Side-chain substitutions in a minibinder against a CHY-type domain-containing protein

The binder covers a largely helical surface of its target, a CHY-type domain-containing protein. Neighboring methionines form a hydrophobic patch on one part of this surface, while aromatic residues and histidines near the end of the chain form another, with charged side chains around them. The binder is an 80-residue minibinder that meets the site with its first and third helices. All structures and binding outcomes here are computed predictions, not experimental measurements.

Target sequence: MPKVYGATVDKETRCIHYHTPYDIIAIKFKCCEKYYPCFKCHNESEKHRPKRWHSDEFQVNAIMCGVCGHEMSIETYMMSEACPECDAHFNNRCKFHYHHYFEI

Starting binder sequence: NRRLERIISRIMVLIRRALRRAHALRRRLQAVIRRGGPAAAGSAEGRRLQRQIAAVQRVIRRLLRRLSAHARRHDRLENQ

Structure prediction before any mutation:
Amino acid sequence: MPKVYGATVDKETRCIHYHTPYDIIAIKFKCCEKYYPCFKCHNESEKHRPKRWHSDEFQVNAIMCGVCGHEMSIETYMMSEACPECDAHFNNRCKFHYHHYFEI
Amino acid sequence: NRRLERIISRIMVLIRRALRRAHALRRRLQAVIRRGGPAAAGSAEGRRLQRQIAAVQRVIRRLLRRLSAHARRHDRLENQ
């Protein structure tokens, strides 16, 4: 399982900012290629300007399930309500924050 | 704002549908390549599938732009 940076609060990649039972993903950031639980964790930990994944890059494996460690593409994540490997359910409210991670 | 959340959710349904369509088209293109080798991507069927994939990708980008606009507004309202 890849290392997850930021203010994590458990082994399933929940963080101080988002820690409902469904907050179980980590996002690999384009700018540093490190996994963080959320954009706030990244922006509080890193001094560089954040770079977002462009929609032409959505085939990149940049999403990790914090429950089982399965890595998936951004487009697979967007199509899915749960981890394709372990069936752990994702937070359906993450779509309200996609603009922090992804650009068009 | 619950209205914005409903709009974003509806747009996300459309995005997921379009992503599934693009995935299915890519599978068909891979089948063409398996049958005829890498050069078959340039066949009439291969070129047709590539055009269809490009068209669906344009729809996805348009929908993502709409999603982003509403999500930015949602962020501003939460910060008030």

In the starting model, Glu5, Ile8 and Met12 of the binder's first helix lie along the target segment from Arg93 to Tyr98, while Arg16, Leu19 and Arg20 gather around target Met78 and Met79. The third helix runs from binder Leu64, beside target Phe58 and Ile104, to binder Asp75, beside target His99 and His100. Each variant is made from the best design so far and compared with it, and substitutions always refer to the binder.

L64V, in the third helix, is disfavored by the calculation. Leu64 rests against target Phe58, Met78 and Ile104, and the shorter valine no longer reaches Met78. Elsewhere, binder Gln57 gains a hydrogen bond to the backbone of target Ser55, and binder Ser68 settles against Ile104. These apparently do not make up for poorer filling of the hydrophobic patch, and leucine stays.

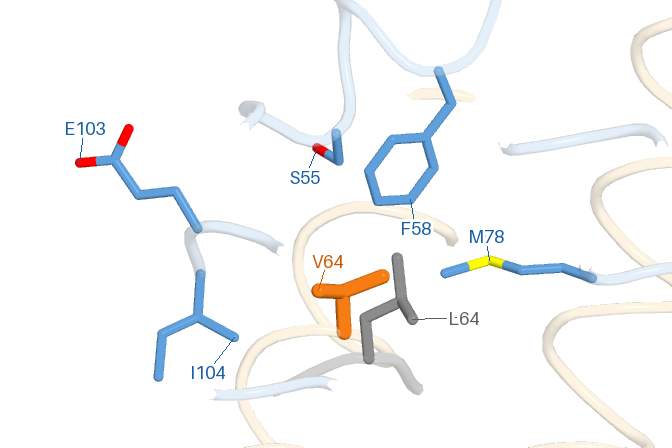
L64V is shown near target Phe58, Met78 and Ile104, with the old side chain in gray, the new one in orange and target residues in blue. Here and below, any dashes link polar atoms that lie close in one sampled model; the discussion ignores those that don't recur across predictions.

S68Y, a helical turn farther along, gives a predicted gain. The small serine only grazes target His99 and Ile104. Tyrosine lies against target Tyr98, His99, Phe102 and Ile104 and hydrogen bonds to the backbone of Tyr98 and Phe102. Its ring probably fills underused space while its hydroxyl satisfies exposed backbone groups. This variant becomes the best design so far.

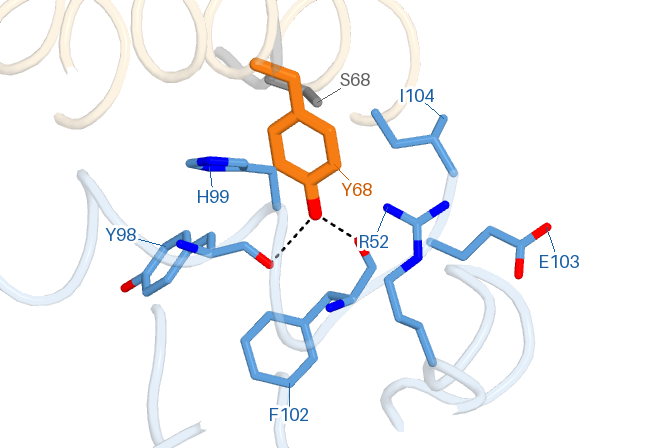
S68Y is shown among target Tyr98, His99, Phe102 and Ile104.

D75E, near the end of the third helix, is favored by the calculation. Aspartate and glutamate both hydrogen bond to target His99 and His100, and the only added contact is between binder Leu67 and target Tyr98. Glutamate's extra methylene may let the same acidic group meet the histidines with less strain, although the contacts alone do not establish a reason. Binder Glu75 is carried forward with Tyr68.

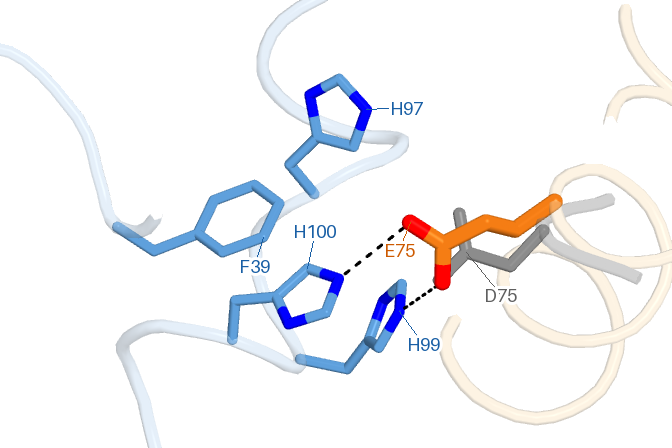
D75E is shown beside target His97, His99 and His100.

R16K, in the first helix, leaves the prediction about the same. Arginine hydrogen bonds to the backbone of target Met78 and Ser80, touches Met79 and forms a salt bridge with Glu81. Lysine keeps the salt bridge and lies against both methionines but gives up the backbone bonds, and binder Leu67 loses contact with target Tyr98. The changes may roughly cancel, and the substitution is not adopted from this variant.

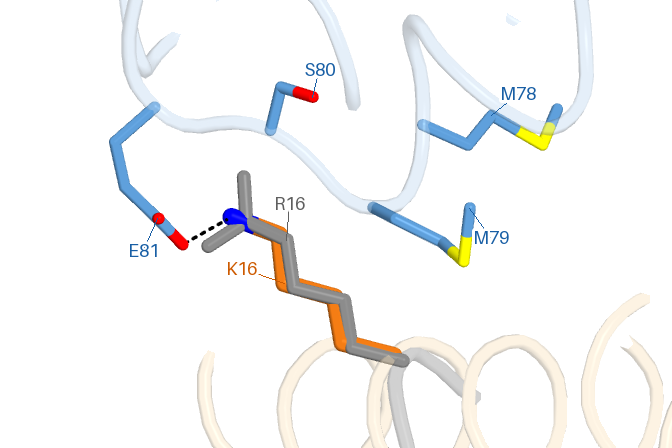
R16K is shown with target Met78, Met79, Ser80 and Glu81.

L67M makes no appreciable difference to the calculation. At this third-helix position, leucine and methionine both lean on target Tyr98. One medium-sized hydrophobic side chain seems to serve as well as the other, so Leu67 remains.

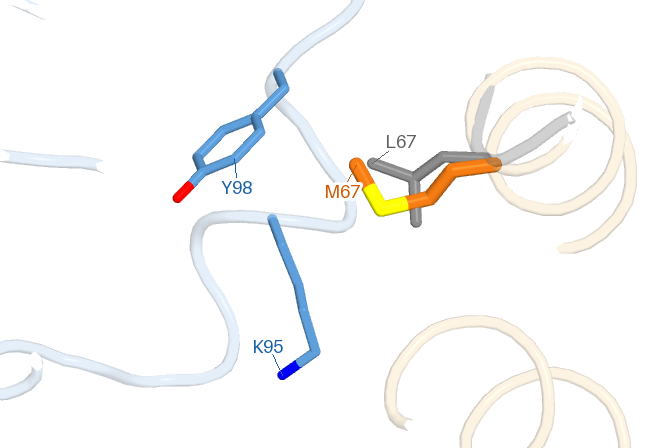
L67M is shown next to target Lys95 and Tyr98.

With R73E, also in the third helix, the computed result is essentially unchanged. Neither side chain makes lasting contact with the target, which probably explains why even a reversal of charge matters so little. Arg73 is retained.

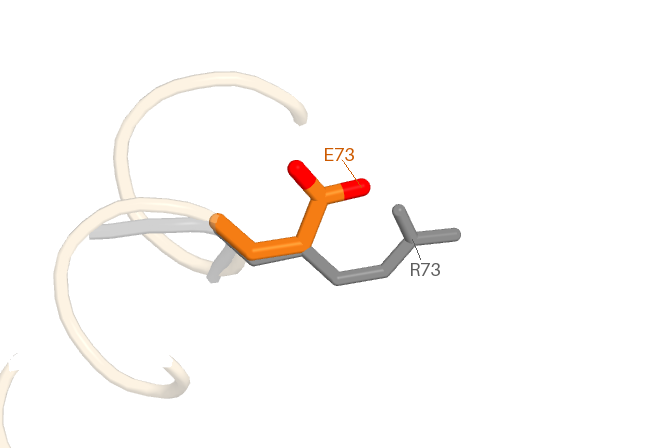
R73E is shown with no target residue near enough to draw.

R16K and H23V together produce a predicted gain. In the first helix, His23 only brushes the target's Glu75, whereas Val23 sits against target Met79. Lys16 touches Met78 and Met79, without arginine's backbone bonds or its salt bridge to Glu81. Binder Arg26 gains a hydrogen bond to target Gln59, while binder Arg61 lets go of target Ser55 and Asp56, and binder Leu67 of target Tyr98.

Because R16K alone is neutral in the same background, the gain likely comes from H23V, by itself or in concert with the lysine. A compact nonpolar side chain plausibly suits the neighboring methionine better than a polar ring does. Both substitutions enter the best design so far.

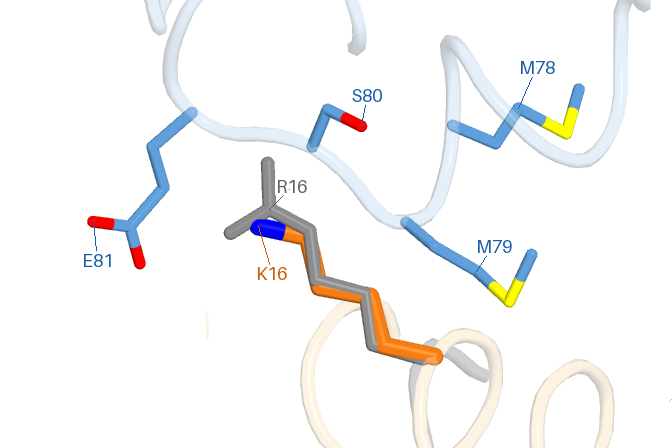
R16K, from the variant that also carries H23V, is shown with target Met78, Met79, Ser80 and Glu81.

S9D is neutral in the calculation. Ser9, in the first helix, scarcely reaches target Lys95, while aspartate forms a salt bridge with it. An exposed charge pair often yields little because both partners must shed some water to meet, and that may apply here. The binder keeps Ser9.

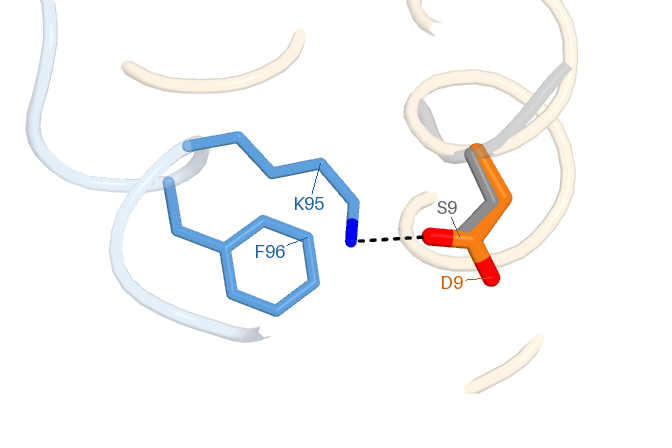
S9D is shown near target Lys95 and Phe96.

L67M, now made in the design carrying Lys16 and Val23, brings neither a predicted gain nor a loss. Here leucine makes only glancing contact with target Lys95 and Tyr98, and methionine rests more fully on Tyr98. That contact appears to add little, so leucine stays.

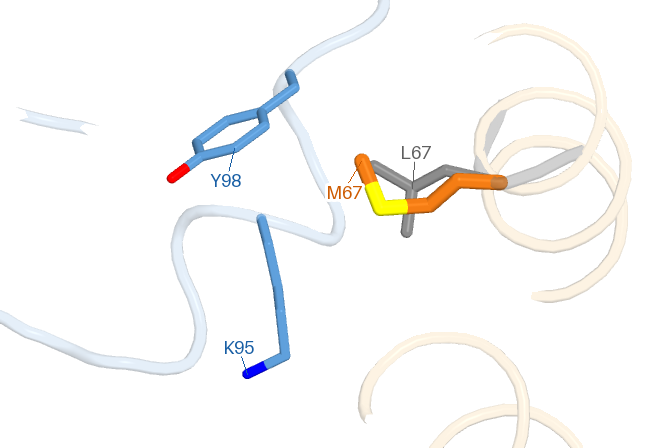
L67M is shown in this background with target Lys95 and Tyr98.

M12F comes out about level with the best design so far. Methionine and phenylalanine both reach from the first helix to target Met78, Lys95 and Tyr98. The site seems to accept either a flexible hydrophobic chain or a ring, but the ring finds no new partner. Met12 is kept.

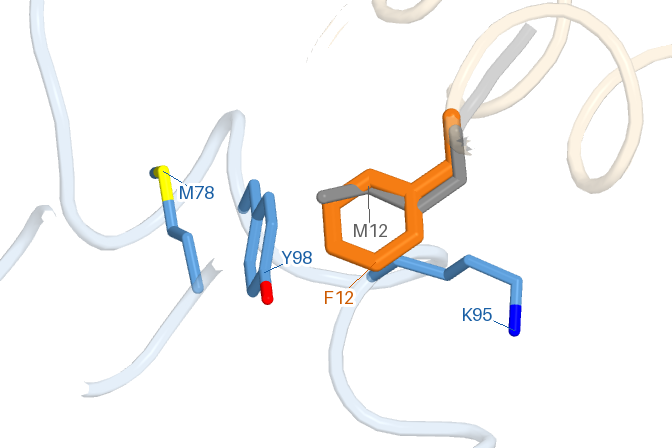
M12F is shown among target Met78, Lys95 and Tyr98.

I8V is neither favored nor disfavored by the calculation. Although smaller by a carbon, valine preserves this first-helix position's contacts with target Lys95 and Phe96. Binder Arg61 gains a salt bridge to target Asp56, and binder Leu67 and His74 meet target Tyr98 and Phe96, respectively. Added contacts evidently need not improve a prediction, and Ile8 remains.

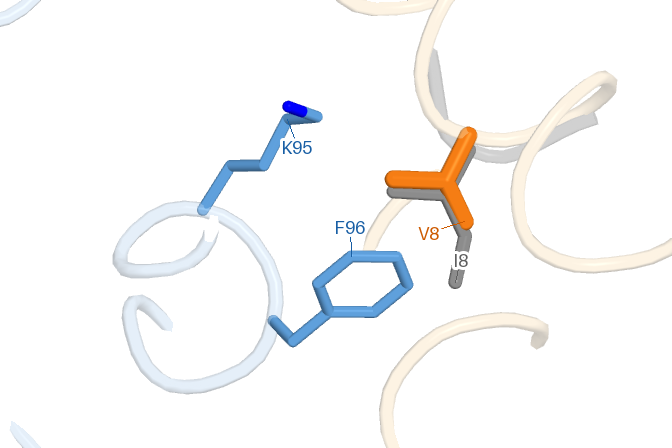
I8V is shown against target Lys95 and Phe96.

E5Y, near the start of the first helix, has no clear effect on predicted binding. Glutamate forms a salt bridge with target Arg93 and touches Phe96, whereas tyrosine lies against both without the charge pairing. Binder Leu67 and His74 again pick up target Tyr98 and Phe96. Extra packing may offset the missing salt bridge, and the substitution is set aside.

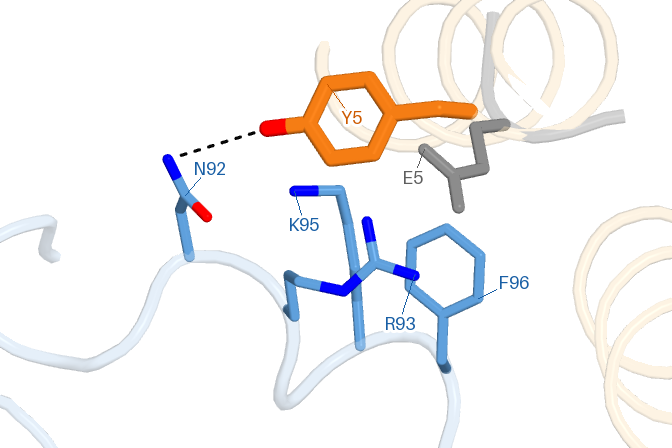
E5Y is shown with target Arg93, Lys95 and Phe96.

K16I leaves the computed standing much as it is. Lysine contacts target Met78 and Met79, while isoleucine contacts only Met79. Since Lys16 has no salt bridge in this design, it may act mainly through its hydrocarbon stem, a role that isoleucine can also fill. Lys16 stays in place.

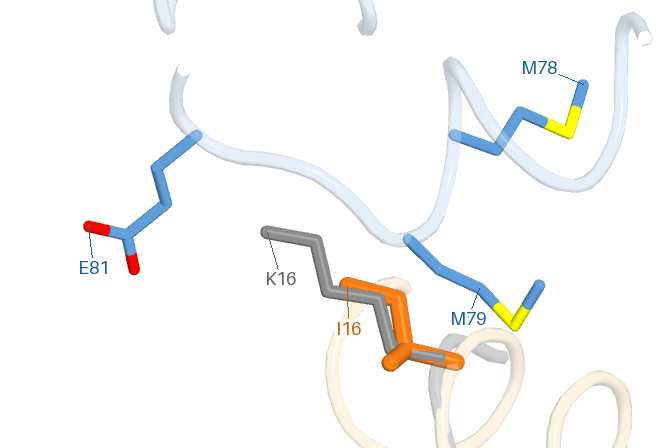
K16I is shown beside target Met78, Met79 and Glu81.

A71W is strongly disfavored by the calculation. Ala71, in the third helix, sits directly against target Phe96. Tryptophan touches Phe96, Tyr98 and His99 and hydrogen bonds to the backbone of Lys95, and binder His74 also meets Phe96. However, binder Ile8 loses target Lys95, binder Met12 loses target Met78, and binder Arg61 loses target Ile104. Losses on both helices suggest that the bulky ring shifts the binder out of its close fit, so alanine is retained.

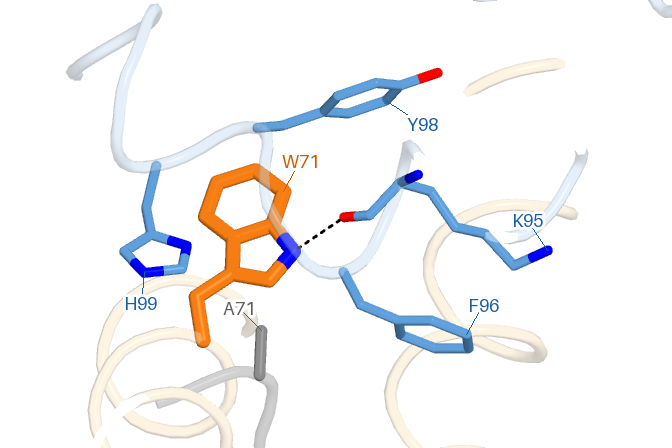
A71W is shown among target Lys95, Phe96, Tyr98 and His99.

Combining L64Y with A71I gives a large predicted loss. Tyr64 adds target Ser55 and Met78 to leucine's current partners, Phe58 and Ile104, and Ile71 adds target His99 to alanine's Phe96. Binder Arg61 gains a salt bridge to target Asp56, but binder Arg72 and Glu75 no longer rest against target His99 and His100, respectively. The larger side chains may displace the end of the third helix. Crowding at position 71 would agree with A71W, but neither substitution is tested alone, so the loss cannot be assigned to one. Neither is kept.

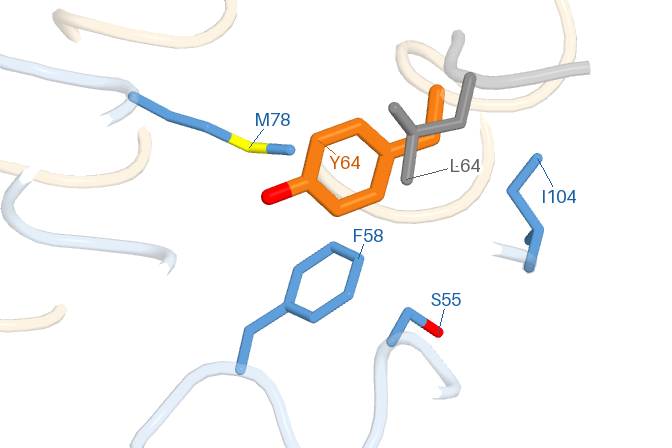
L64Y, from the variant that also carries A71I, is shown with target Ser55, Phe58, Met78 and Ile104.

The pair K16A and R61M is disfavored in the calculation. Alanine hardly reaches target Met78 and Met79, which lysine covers, while Met61 in the third helix preserves arginine's contact with target Ile104. Hydrogen bonds also disappear between binder Arg26 and target Gln59, and between binder Tyr68 and the backbone of target Tyr98. Uncovering the methionines is a plausible cause, though R61M could contribute. The best design so far is unchanged.

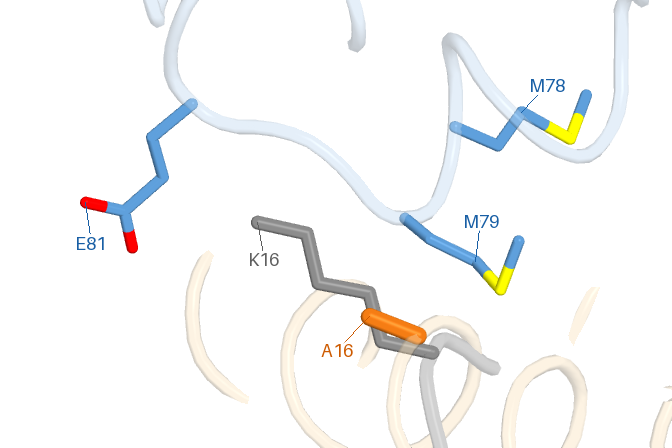
K16A, from the variant that also carries R61M, is shown with target Met78, Met79 and Glu81.

P38A, in the second helix, hardly moves the prediction. Neither proline nor alanine has a stable contact with the target there. The hydrogen bond from binder Arg26 to target Gln59 disappears here too, which suggests that it is dispensable. Pro38 remains.

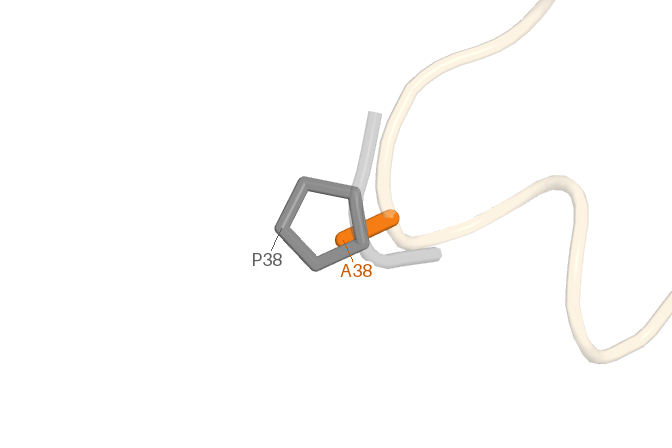
P38A is shown with no target residue within drawing range.

For R65E, the calculation shows no real preference. Both side chains extend from the third helix to touch target Ile104, probably through their nonpolar stems, which would explain why the charge matters little. Binder Gln57 gains a hydrogen bond to the backbone of target Ser55 without evident benefit, and Arg65 is kept.

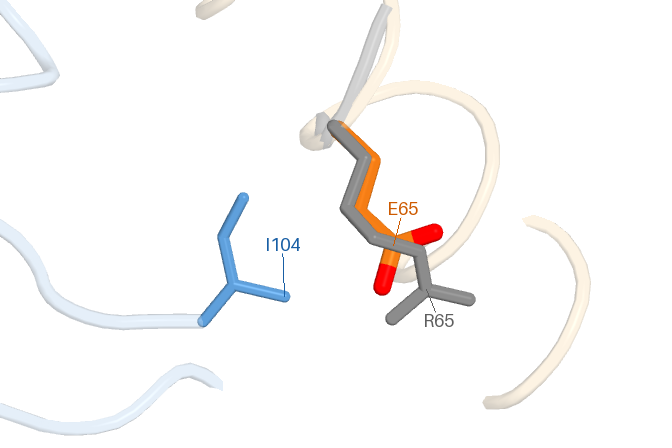
R65E is shown next to target Ile104.

L19T results in a predicted loss. Leucine, in the first helix, spans target Met78 and Met79. Threonine keeps Met79 and touches the target's Glu75, but gives up Met78. A shorter, partly polar side chain probably covers the methionines less well, and threonine is also generally less suited to a helix. Leu19 stays.

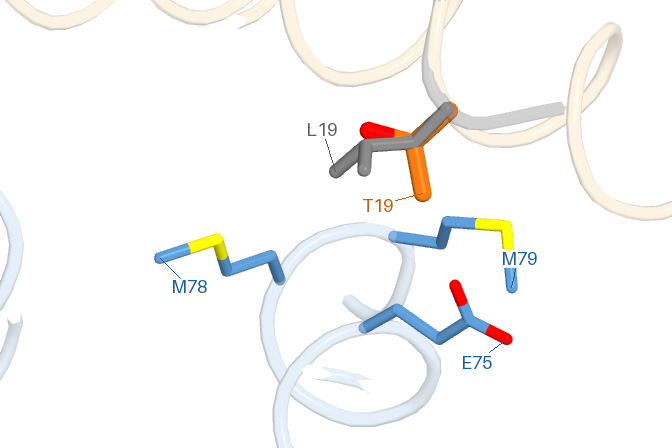
L19T is shown with target Glu75, Met78 and Met79.

The best design overall carries R16K, H23V, S68Y and D75E. The calculation favors it over the start by a large margin, and its interface is modelled with confidence.

Final binder sequence: NRRLERIISRIMVLIKRALRRAVALRRRLQAVIRRGGPAAAGSAEGRRLQRQIAAVQRVIRRLLRRLYAHARRHERLENQ

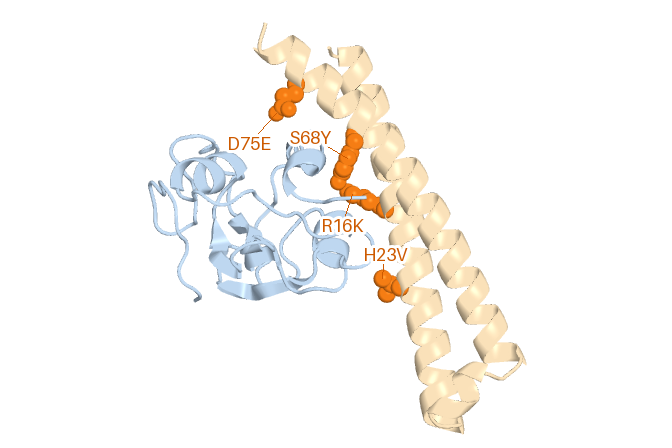
The whole final complex is shown with the target in pale blue, the binder in pale orange and the side chains that differ from the start as orange spheres.

Along the binder's first helix, the predictions favor nonpolar cover for target Met78 and Met79: leucine at position 19, valine at 23 and probably a side chain longer than alanine at 16, where arginine, lysine and isoleucine all serve. Binder positions 8 and 12 supply hydrophobic contact around target Lys95, Phe96 and Tyr98, and tolerate valine and phenylalanine, respectively.

Along the third helix, the predictions favor leucine at 64 against target Phe58 and Ile104, and tyrosine at 68, where it combines ring packing with hydrogen bonds to the target backbone. They also favor a small alanine at 71 against target Phe96, and glutamate at 75 facing target His99 and His100.

Changes of charge at binder positions 5, 9, 65 and 73 offer no predicted advantage. The changes to avoid, according to the calculation, are shortening Leu19 or Leu64 to threonine or valine, respectively, and adding bulk at position 71, alone or together with a larger residue at 64. The predictions favor filling open space on this target while keeping side chains small where the binder already lies close.